Target: a helix-turn-helix domain-containing protein from Actinomycetota.

Target sequence: MGSEPTSPLFVRLPTASAEKLSRAAFELKTPKRELVADLVDRYLGAEDVAVGRVASQLREPDVLTIEQLAELLQVDEKTVLSLAAKGELPGRKLGRNWRFSRQAVLDWLATPERKRHAAGFEG

Starting nanobody binder, numbered sequentially along the chain: QVQLQESGGGLVQAGSSLRLACAATGSTDGIFLTGWYRQAPGKQRGMVAIIDDLGSTDYADSVKGRFTISRDNAKNTVYLQMNSLKPEDTATYYCHAGSLNKESPDSQTDDYWGQGTQVTVSS

Predicted starting complex, target first:
């Protein structure tokens, strides 16, 4: 494997960002140029840019899918679906899709085991 | 695709028992929740009893202590044992299954319904 072609890049970063890059380069024993190339390759795919995902990938989403919630709770998707469909876990079915508020689920986890309402399913 | 077939309905006197069965066929491995719902004339369809993949159950308050849902995995069949029947239990009973659609690109779910079986409880 020979050397890959390179192109020059000049940037100014906020000082805090530049310091993070320098620290990572030192701790990982990796040149800054390789770290930047790796970050670009990992996070700036054409699909991610086209759908506007670049910034949102660095932040936990406020609205979760079944898969994302199962990952957050570290359980399988069927468990999430069973709890949601039984009304025990806060969520909404939007057509064939399920959506969950991250904050509502975290609040639900933080609350002592909730009592089921004693009345009401039939009327 | 899942098909649900109910059986076991009929006309009985108050205080009697009936056992409903719901046999599931087809692609049943995605099912995460199965249950019984009922609808009386002029009323909305309401949950009666549900059972999940791990055997956890929930019941409408009006049937607790009288109805028992159970599952026979060898037969892919869910049962509703209905004891101490009351005229208020008169309704069309529907089997429902919620299933995770493994072919969808986002973890979507589908709902399957049986055609219903009539339960009539005379005073």
């Amino acid at each position: 494997m020979g050397s890959e072609p390179t192109s020059p890049l000049f940037v100014r970063l906020p000082t805090a960002s530049a310091e993070k890059l320098s620290r990572a380069a030192f701790e990982l024993k990796t040149p800054k140029r390789e770290l930047v190339a790796d970050l670009v390759d990992r996070y700036l795919g054409a699909e991610d840019v086209a759908v506007g995902r670049v910034a949102s990938q660095l932040r936990e989403p406020d609205v979760l899918t079944i898969e994302q919630l199962a990952e957050l709770l570290q359980v399988d998707e069927k468990t999430v679906l069973s709890l949601a469909a039984k009304g025990e876990l806060p969520g909404r079915k939007l057509g064939r899709n399920w959506r969950f508020s991250r904050q509502a689920v975290l609040d639900w986890l933080a609350t002592p085991e909730r009592k089921r309402h004693a009345a009401g399913f039939e009327g | 695709q899942v098909q649900l077939q109910e059986s076991g309905g009929g006309l009985v006197q108050a205080g009697s028992s009936l056992r409903l069965a719901c046999a599931a066929t087809g692609s049943t491995d995605g099912i995460f929740l199965t249950g019984w719902y009922r609808q009386a004339p002029g009323k909305q369809r309401g949950m009666v009893a549900i059972i999940d993949d791990l055997g956890s159950t929930d019941y409408a308050d009006s049937v607790k202590g009288r109805f028992t849902i159970s599952r026979d995995n060898a037969k892919n069949t869910v049962y509703l044992q209905m004891n101490s029947l009351k005229p208020e239990d008169t309704a069309t009973y529907y089997c429902h299954a919620g299933s995770l659609n493994k072919e969808s690109p986002d973890s979507q779910t589908d709902d399957y319904w049986g055609q219903g079986t009539q339960v009539t409880v005379s005073s």

Every structure here, and every gain, loss or tie in binding, is computed rather than measured.

## Trial 1

Problem: Explain what the binder mutation T109Y does to binding.

Solution: It is predicted to impair binding. In CDR3, T109 nestles against target L81 and W98, hydrogen-bonds to W98 and pairs backbones with target R96. The tyrosine variant has no reliable placement, perhaps because its rigid ring is too bulky here. The starting design remains the incumbent, the best so far.

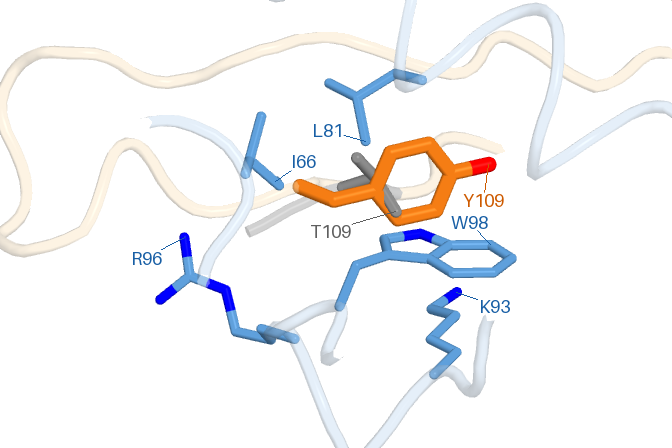
T109Y near target L81, R96 and W98, with the old side chain gray, the new one orange and target residues blue. The close-ups each come from a single predicted structure, whose polar contacts are dashed; the text goes by what most predictions agree on, which may be fewer bonds.

## Trial 2

Problem: Could S107R give the binder a tighter hold?

Solution: Yes, a tighter hold is predicted. In CDR3, S107 touches target I66 and hydrogen-bonds to E77. The long, positive arginine lies against I66, E67 and E77 and forms salt bridges with the glutamates, which probably outweighs the contact lost between binder Q108 and target N97. S107R joins the incumbent.

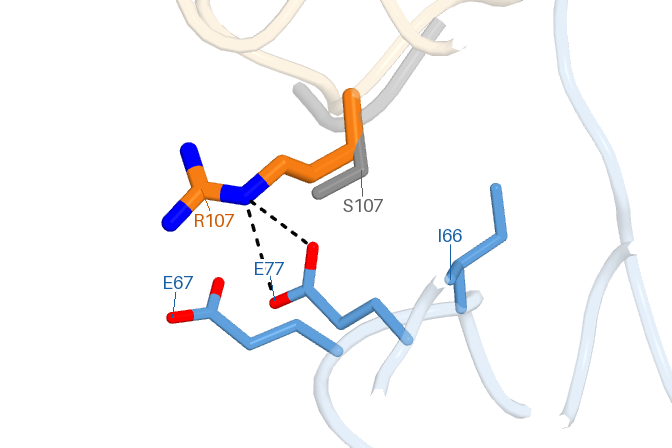
S107R with target I66, E67 and E77.

## Trial 3

Problem: Does binding get worse or better with D53H?

Solution: Better, the model suggests. In CDR2, D53 forms a salt bridge with target K78, whereas histidine rests against K78 and T79. The ring's fit apparently repays the loss of both that bridge and the hydrogen bond from binder D52 to target S82. D53H is carried forward.

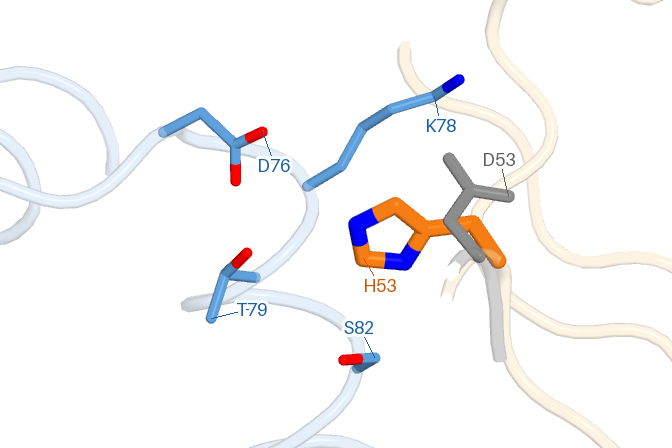
D53H with target D76, K78, T79 and S82.

## Trial 4

Problem: Consider D106P. Does it raise, lower or preserve binding?

Solution: It sharply lowers predicted binding, and the variant cannot be placed with confidence. D106 in CDR3 only grazes target N97 and R99, so its contacts hardly explain this. Proline may bend the loop unfavorably just before binder R107. D106 stays.

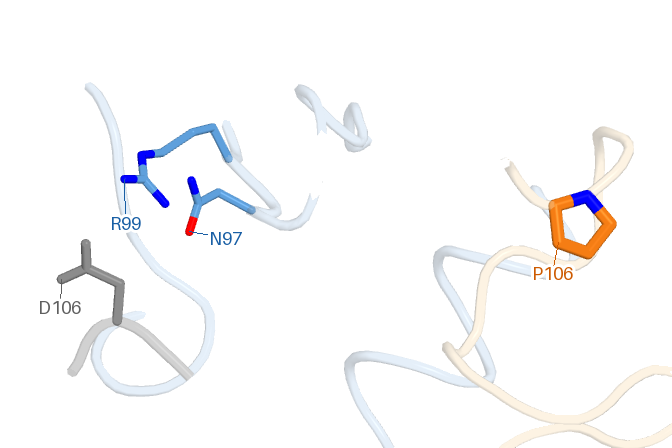
D106P, overlaid on the earlier pose, with target N97 and R99.

## Trial 5

Problem: Explain how D111N affects binding.

Solution: It is expected to impair binding severely. D111 in CDR3 forms a salt bridge with K93 on a target strand. Asparagine is similar in size but neutral, and no dependable complex emerges, suggesting that the charge matters. D111 stays.

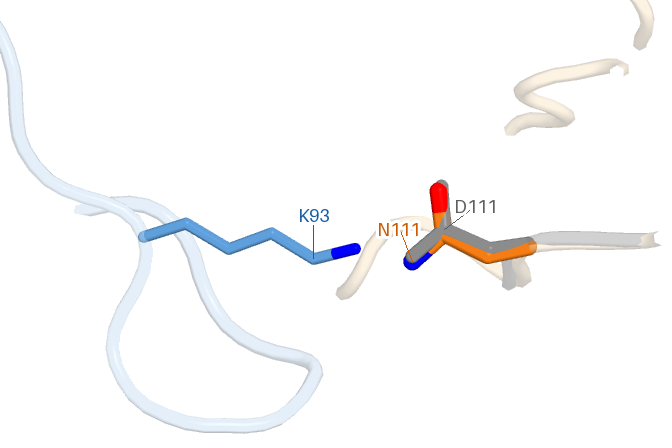
D111N, overlaid on the earlier pose, with target K93.

## Trial 6

Problem: Could D52W tighten the binder's grip?

Solution: No, a much looser grip is predicted. D52 in CDR2 sits against S82 and forms a salt bridge with K86, both on one target helix. Tryptophan removes the charge and probably crowds that helix, and the variant's position becomes uncertain. D52 stays.

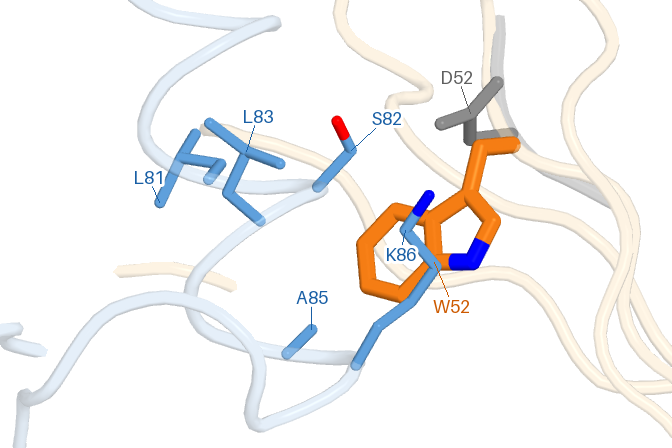
D52W, overlaid on the earlier pose, with target S82, A85 and K86.

## Trial 7

Problem: Is binding worse or better with H53S, G98D, Q108E and T109V together?

Solution: Worse, by prediction. S53 only brushes target K78, where histidine leans on K78 and T79. D98, in CDR3, grazes target A85. E108 turns a hydrogen bond with target R96 into a salt bridge, while V109 gives up the hydrogen bond to target W98 but reaches K93.

Elsewhere, binder D52 and D106 gain hydrogen bonds to target S82 and N97, but binder R107 fits less closely against target E77 and binder D111 loses its bridge to target K93. These losses may dominate, though no single mutation can be blamed. The incumbent stands.

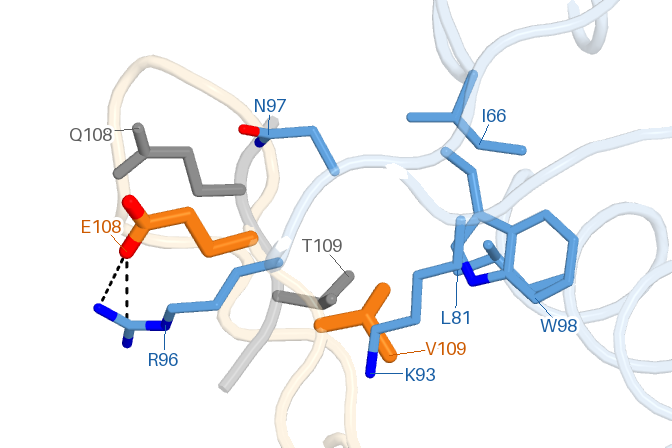
T109V and Q108E with target L81, K93, R96 and W98.

## Trial 8

Problem: Consider I31T, L33D, H53N and S56R together. Do they raise, lower or preserve binding?

Solution: They greatly lower computed binding, leaving no trustworthy arrangement. In the incumbent, I31 (CDR1) skims target K78, H53 meets K78 and T79, and L33 (CDR1) and S56 (CDR2) engage target K86 through packing and a hydrogen bond, respectively. Arginine might repel that lysine, but the effects cannot be separated. None is kept.

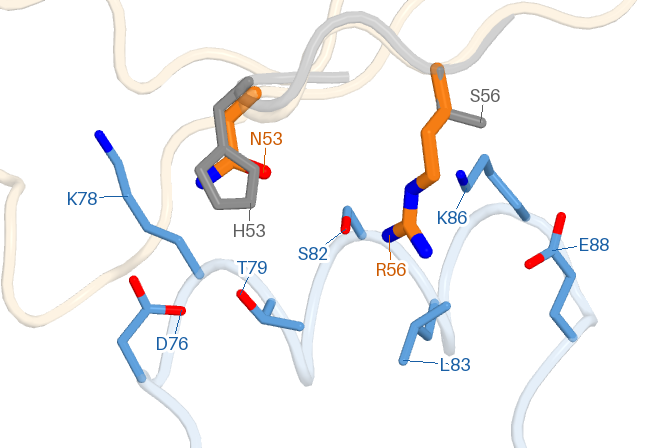
S56R and H53N, overlaid on the earlier pose, with target K78, T79 and K86.

## Trial 9

Problem: Explain what D110L does to binding.

Solution: It badly impairs predicted binding. D110 in CDR3 forms a salt bridge with R96 in a target loop. Nonpolar leucine cannot pair with that charge, a likely reason the model finds no settled complex. D110 stays.

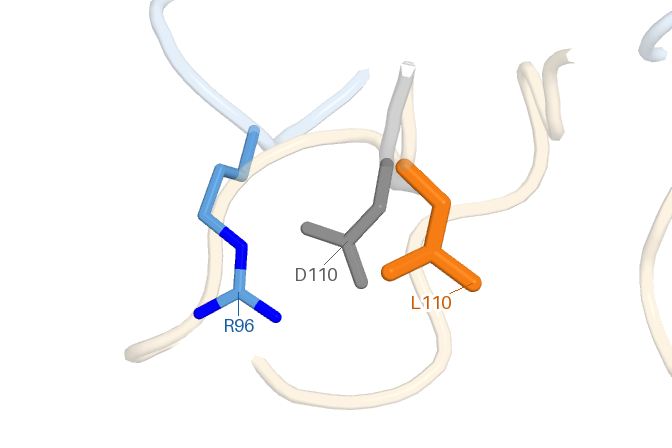
D110L, overlaid on the earlier pose, with target R96.

## Trial 10

Problem: Could I31L, I50A, H53D and R107Q together give a tighter hold?

Solution: No, the predicted hold is far looser, with no clear binding position. I31 has little contact to lose, but alanine shortens I50, which rests against target K86 from CDR2. H53D undoes an earlier gain, and Q107 lacks the charge that pairs with target E67 and E77. Several losses may add up. The incumbent is unchanged.

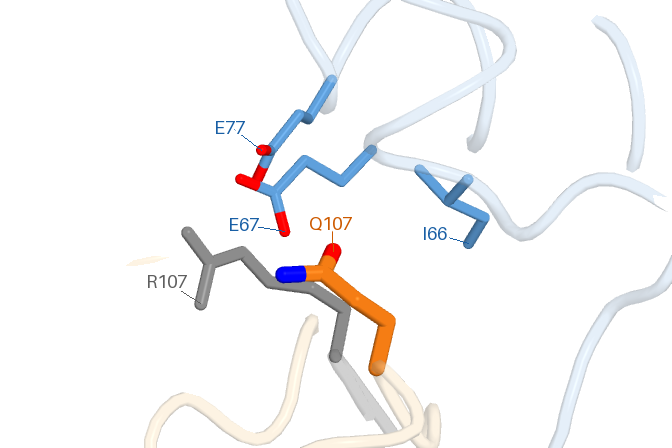
R107Q with target I66, E67 and E77.

## Trial 11

Problem: Does S56Y make binding worse or better?

Solution: Much worse, the model indicates. The small serine hydrogen-bonds to target K86, whereas tyrosine scarcely reaches it. Tyrosine also has a hydroxyl, but its ring presumably holds that group too far out. S56 stays.

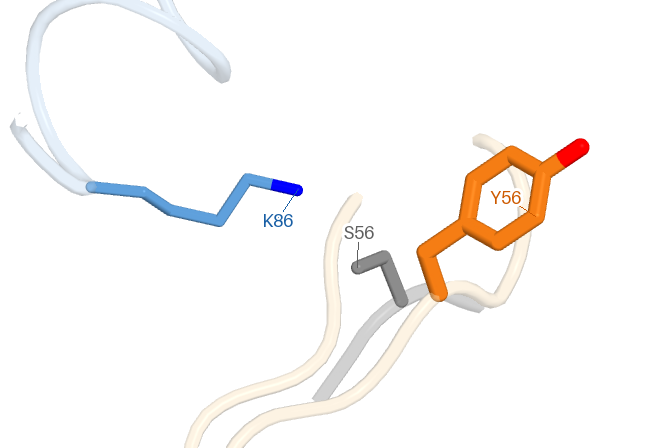
S56Y with target K86.

## Trial 12

Problem: Consider D52H. Does it raise, lower or preserve binding?

Solution: It lowers predicted binding steeply, and the complex is poorly defined. Histidine is smaller than tryptophan, yet it too replaces a compact acid beside target S82 with a ring unable to form the salt bridge to K86. Charge, size or both seem to matter. D52 stays.

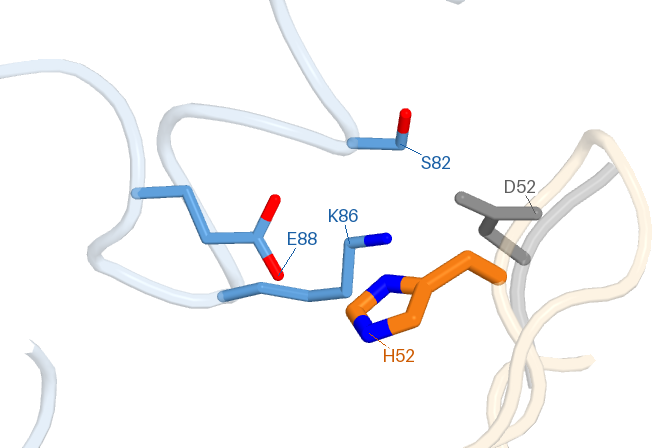
D52H, overlaid on the earlier pose, with target S82, K86 and E88.

## Trial 13

Problem: Explain the combined effect of F32W, L33N, S56G and T109D.

Solution: They are predicted to impair binding heavily. In CDR1, W32 keeps phenylalanine's contacts with target K78, L81 and S82 and adds A85. D109 gains a salt bridge to target K93 but loses W98. The binder shifts, and N33, G56 and the unchanged I50 all lose touch with target K86. Uncovering that lysine plausibly costs more than the new contacts return. None is kept.

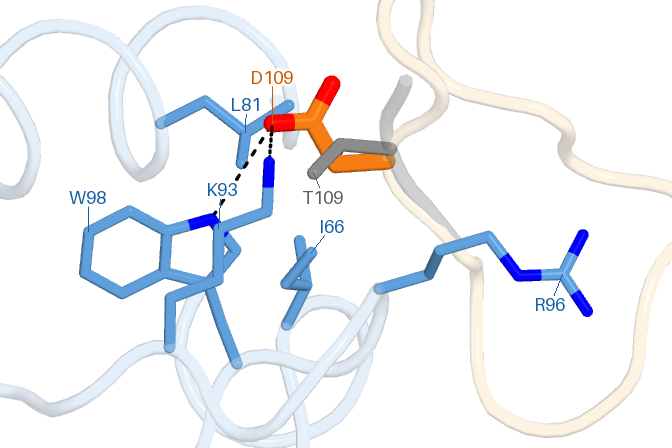
T109D with target L81, K93, R96 and W98.

## Trial 14

Problem: Could R107Y strengthen the binder's hold?

Solution: No, a looser hold is expected. Tyrosine still lies against target E67 and E77 but loses I66 and the salt bridges. Binder K102 picks up a bridge to E77, apparently without making up the difference. R107 stays.

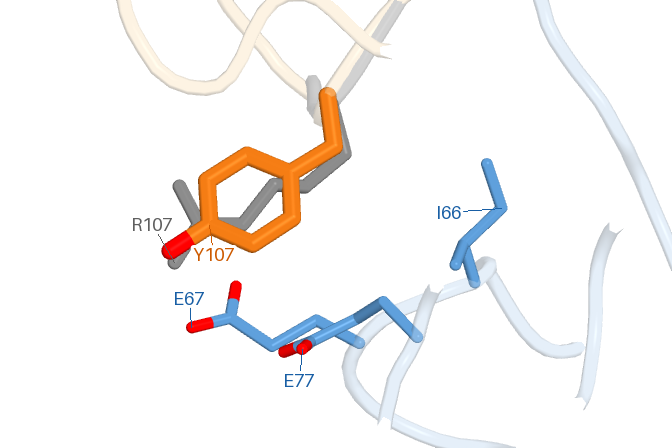
R107Y with target I66, E67 and E77.

## Trial 15

Problem: Does binding get worse or better with T109Q?

Solution: Most likely neither, as predicted binding is about the same. Glutamine keeps the backbone pairing with target R96 and the hydrogen bond to W98, while trading packing against L81 and W98 for K93. Binder D52 regains its hydrogen bond to target S82, and binder L100 reaches target K78. The exchanges seem to balance, and the incumbent keeps T109.

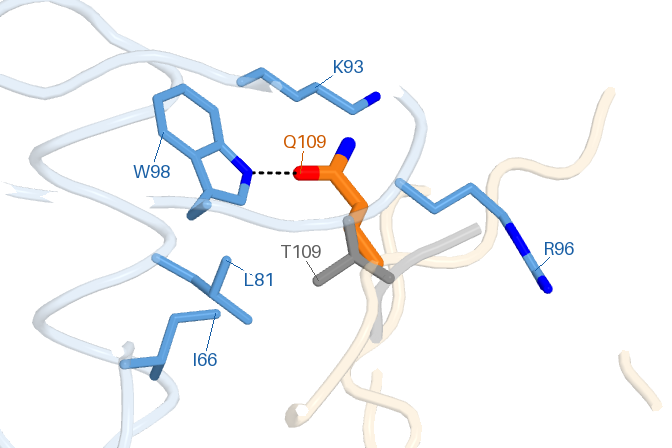
T109Q with target L81, K93, R96 and W98.

## Trial 16

Problem: Consider D52N, H53D, G98D and R107Y together. Do they raise, lower or preserve binding?

Solution: They lower modelled binding by a wide margin. N52 touches target S82 and K86 and hydrogen-bonds to the S82 backbone, but loses the salt bridge to K86. Y107 again forfeits the bridges to target E67 and E77, while D53 and D98 form new ones with target K78 and K93. Binder F32 leaves target K78 and S82 for A85, and binder L33 and L54 gain contacts with the same helix. Salt bridges do not appear interchangeable, though the mutations' shares are unknown. The incumbent stands.

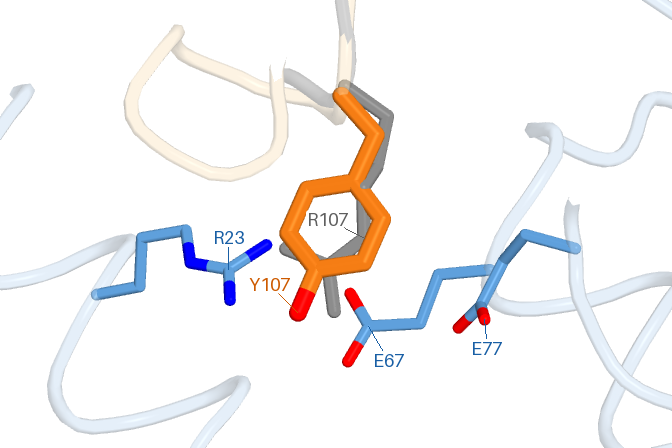
R107Y, with the old binder overlaid on the new pose, near target R23, E67 and E77.

## Trial 17

Problem: Explain what I31A, T109L, D110S and D111N do together.

Solution: They are expected to impair binding greatly, and no convincing complex forms. A31 shortens a marginal contact with target K78, and L109 lacks the hydroxyl that threonine offers target W98. S110 and N111 remove the acids paired with target R96 and K93. D111N alone is already very costly in the model, so it may be enough to explain the result. None is kept.

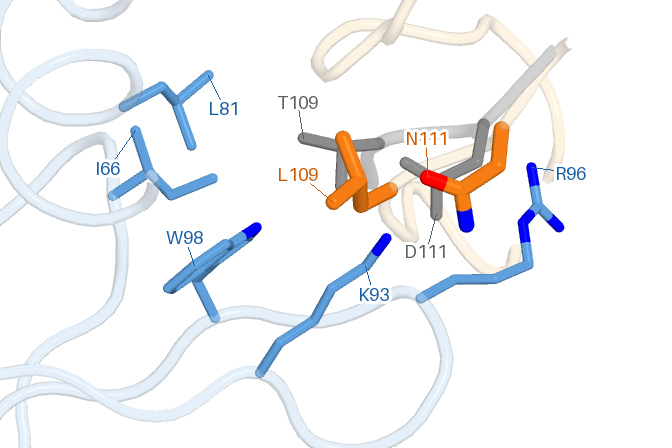
T109L and D111N, overlaid on the earlier pose, with target K93, R96 and W98.

## Trial 18

Problem: Could G98Q, P105G, T109V and D111E together give a tighter hold?

Solution: Yes, a tighter hold is predicted. Within CDR3, Q98 grazes target A85, and position 105 still makes no lasting contact. V109 loses the hydrogen bond to target W98 but fits against L81, K93 and W98 and keeps the backbone pairing with R96. E111 preserves the salt bridge to target K93, and binder D52 regains its hydrogen bond to target S82.

Snug nonpolar packing beside an intact charge pair may explain the gain, but no mutation is isolated, and T109V also appears in the unfavorable set of trial 7. All four are carried forward.

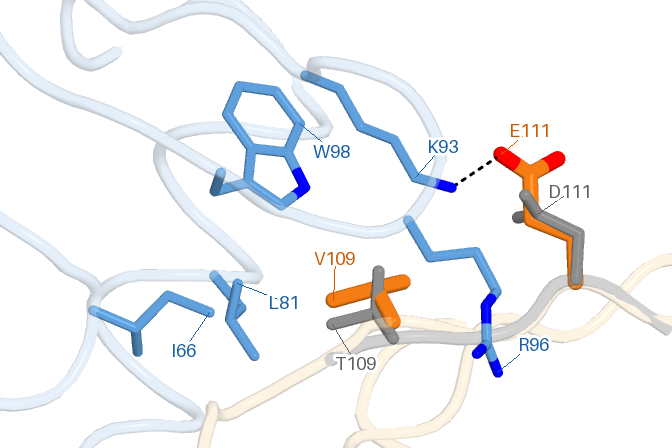
T109V and D111E with target L81, K93, R96 and W98.

## What this target wants

The best design carries D53H, G98Q, P105G, S107R, T109V and D111E. It is predicted to bind far better than the start, with moderate confidence in its modelled interface.

Final sequence: QVQLQESGGGLVQAGSSLRLACAATGSTDGIFLTGWYRQAPGKQRGMVAIIDHLGSTDYADSVKGRFTISRDNAKNTVYLQMNSLKPEDTATYYCHAQSLNKESGDRQVDEYWGQGTQVTVSS

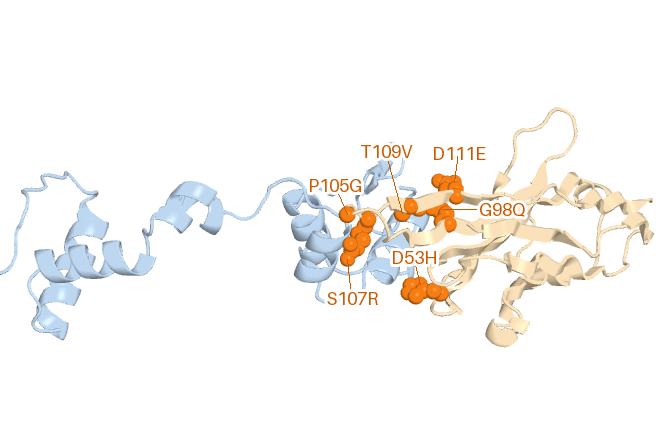
The final complex, with the target pale blue, the binder pale orange and side chains that differ from the start as orange spheres.

In CDR3, the predictions favor complementary charges: arginine at 107 for target E67 and E77, aspartate at 110 for target R96, and an acid at 111 for target K93. Binder D106 also pairs with target R99 in the final model, and binder Q108 hydrogen-bonds to target R96. Position 109 pairs backbones with R96 and accommodates threonine, glutamine or, in the final combination, valine.

Along the target helix from K78 to K86, the predictions favor aspartate at binder position 52 for the lysine at 86, histidine at 53 against target K78 and T79, and serine over tyrosine at 56. Binder F32 and L100 cover target L81, and binder L33 and I50 flank target K86, though these nonpolar residues are never varied alone.

The predictions disfavor neutralizing binder positions 52, 107, 110 or 111, placing proline at 106, and putting bulky rings at 52, 56 or 109. An added salt bridge is no guarantee of better predicted binding, particularly when established contacts are lost with it.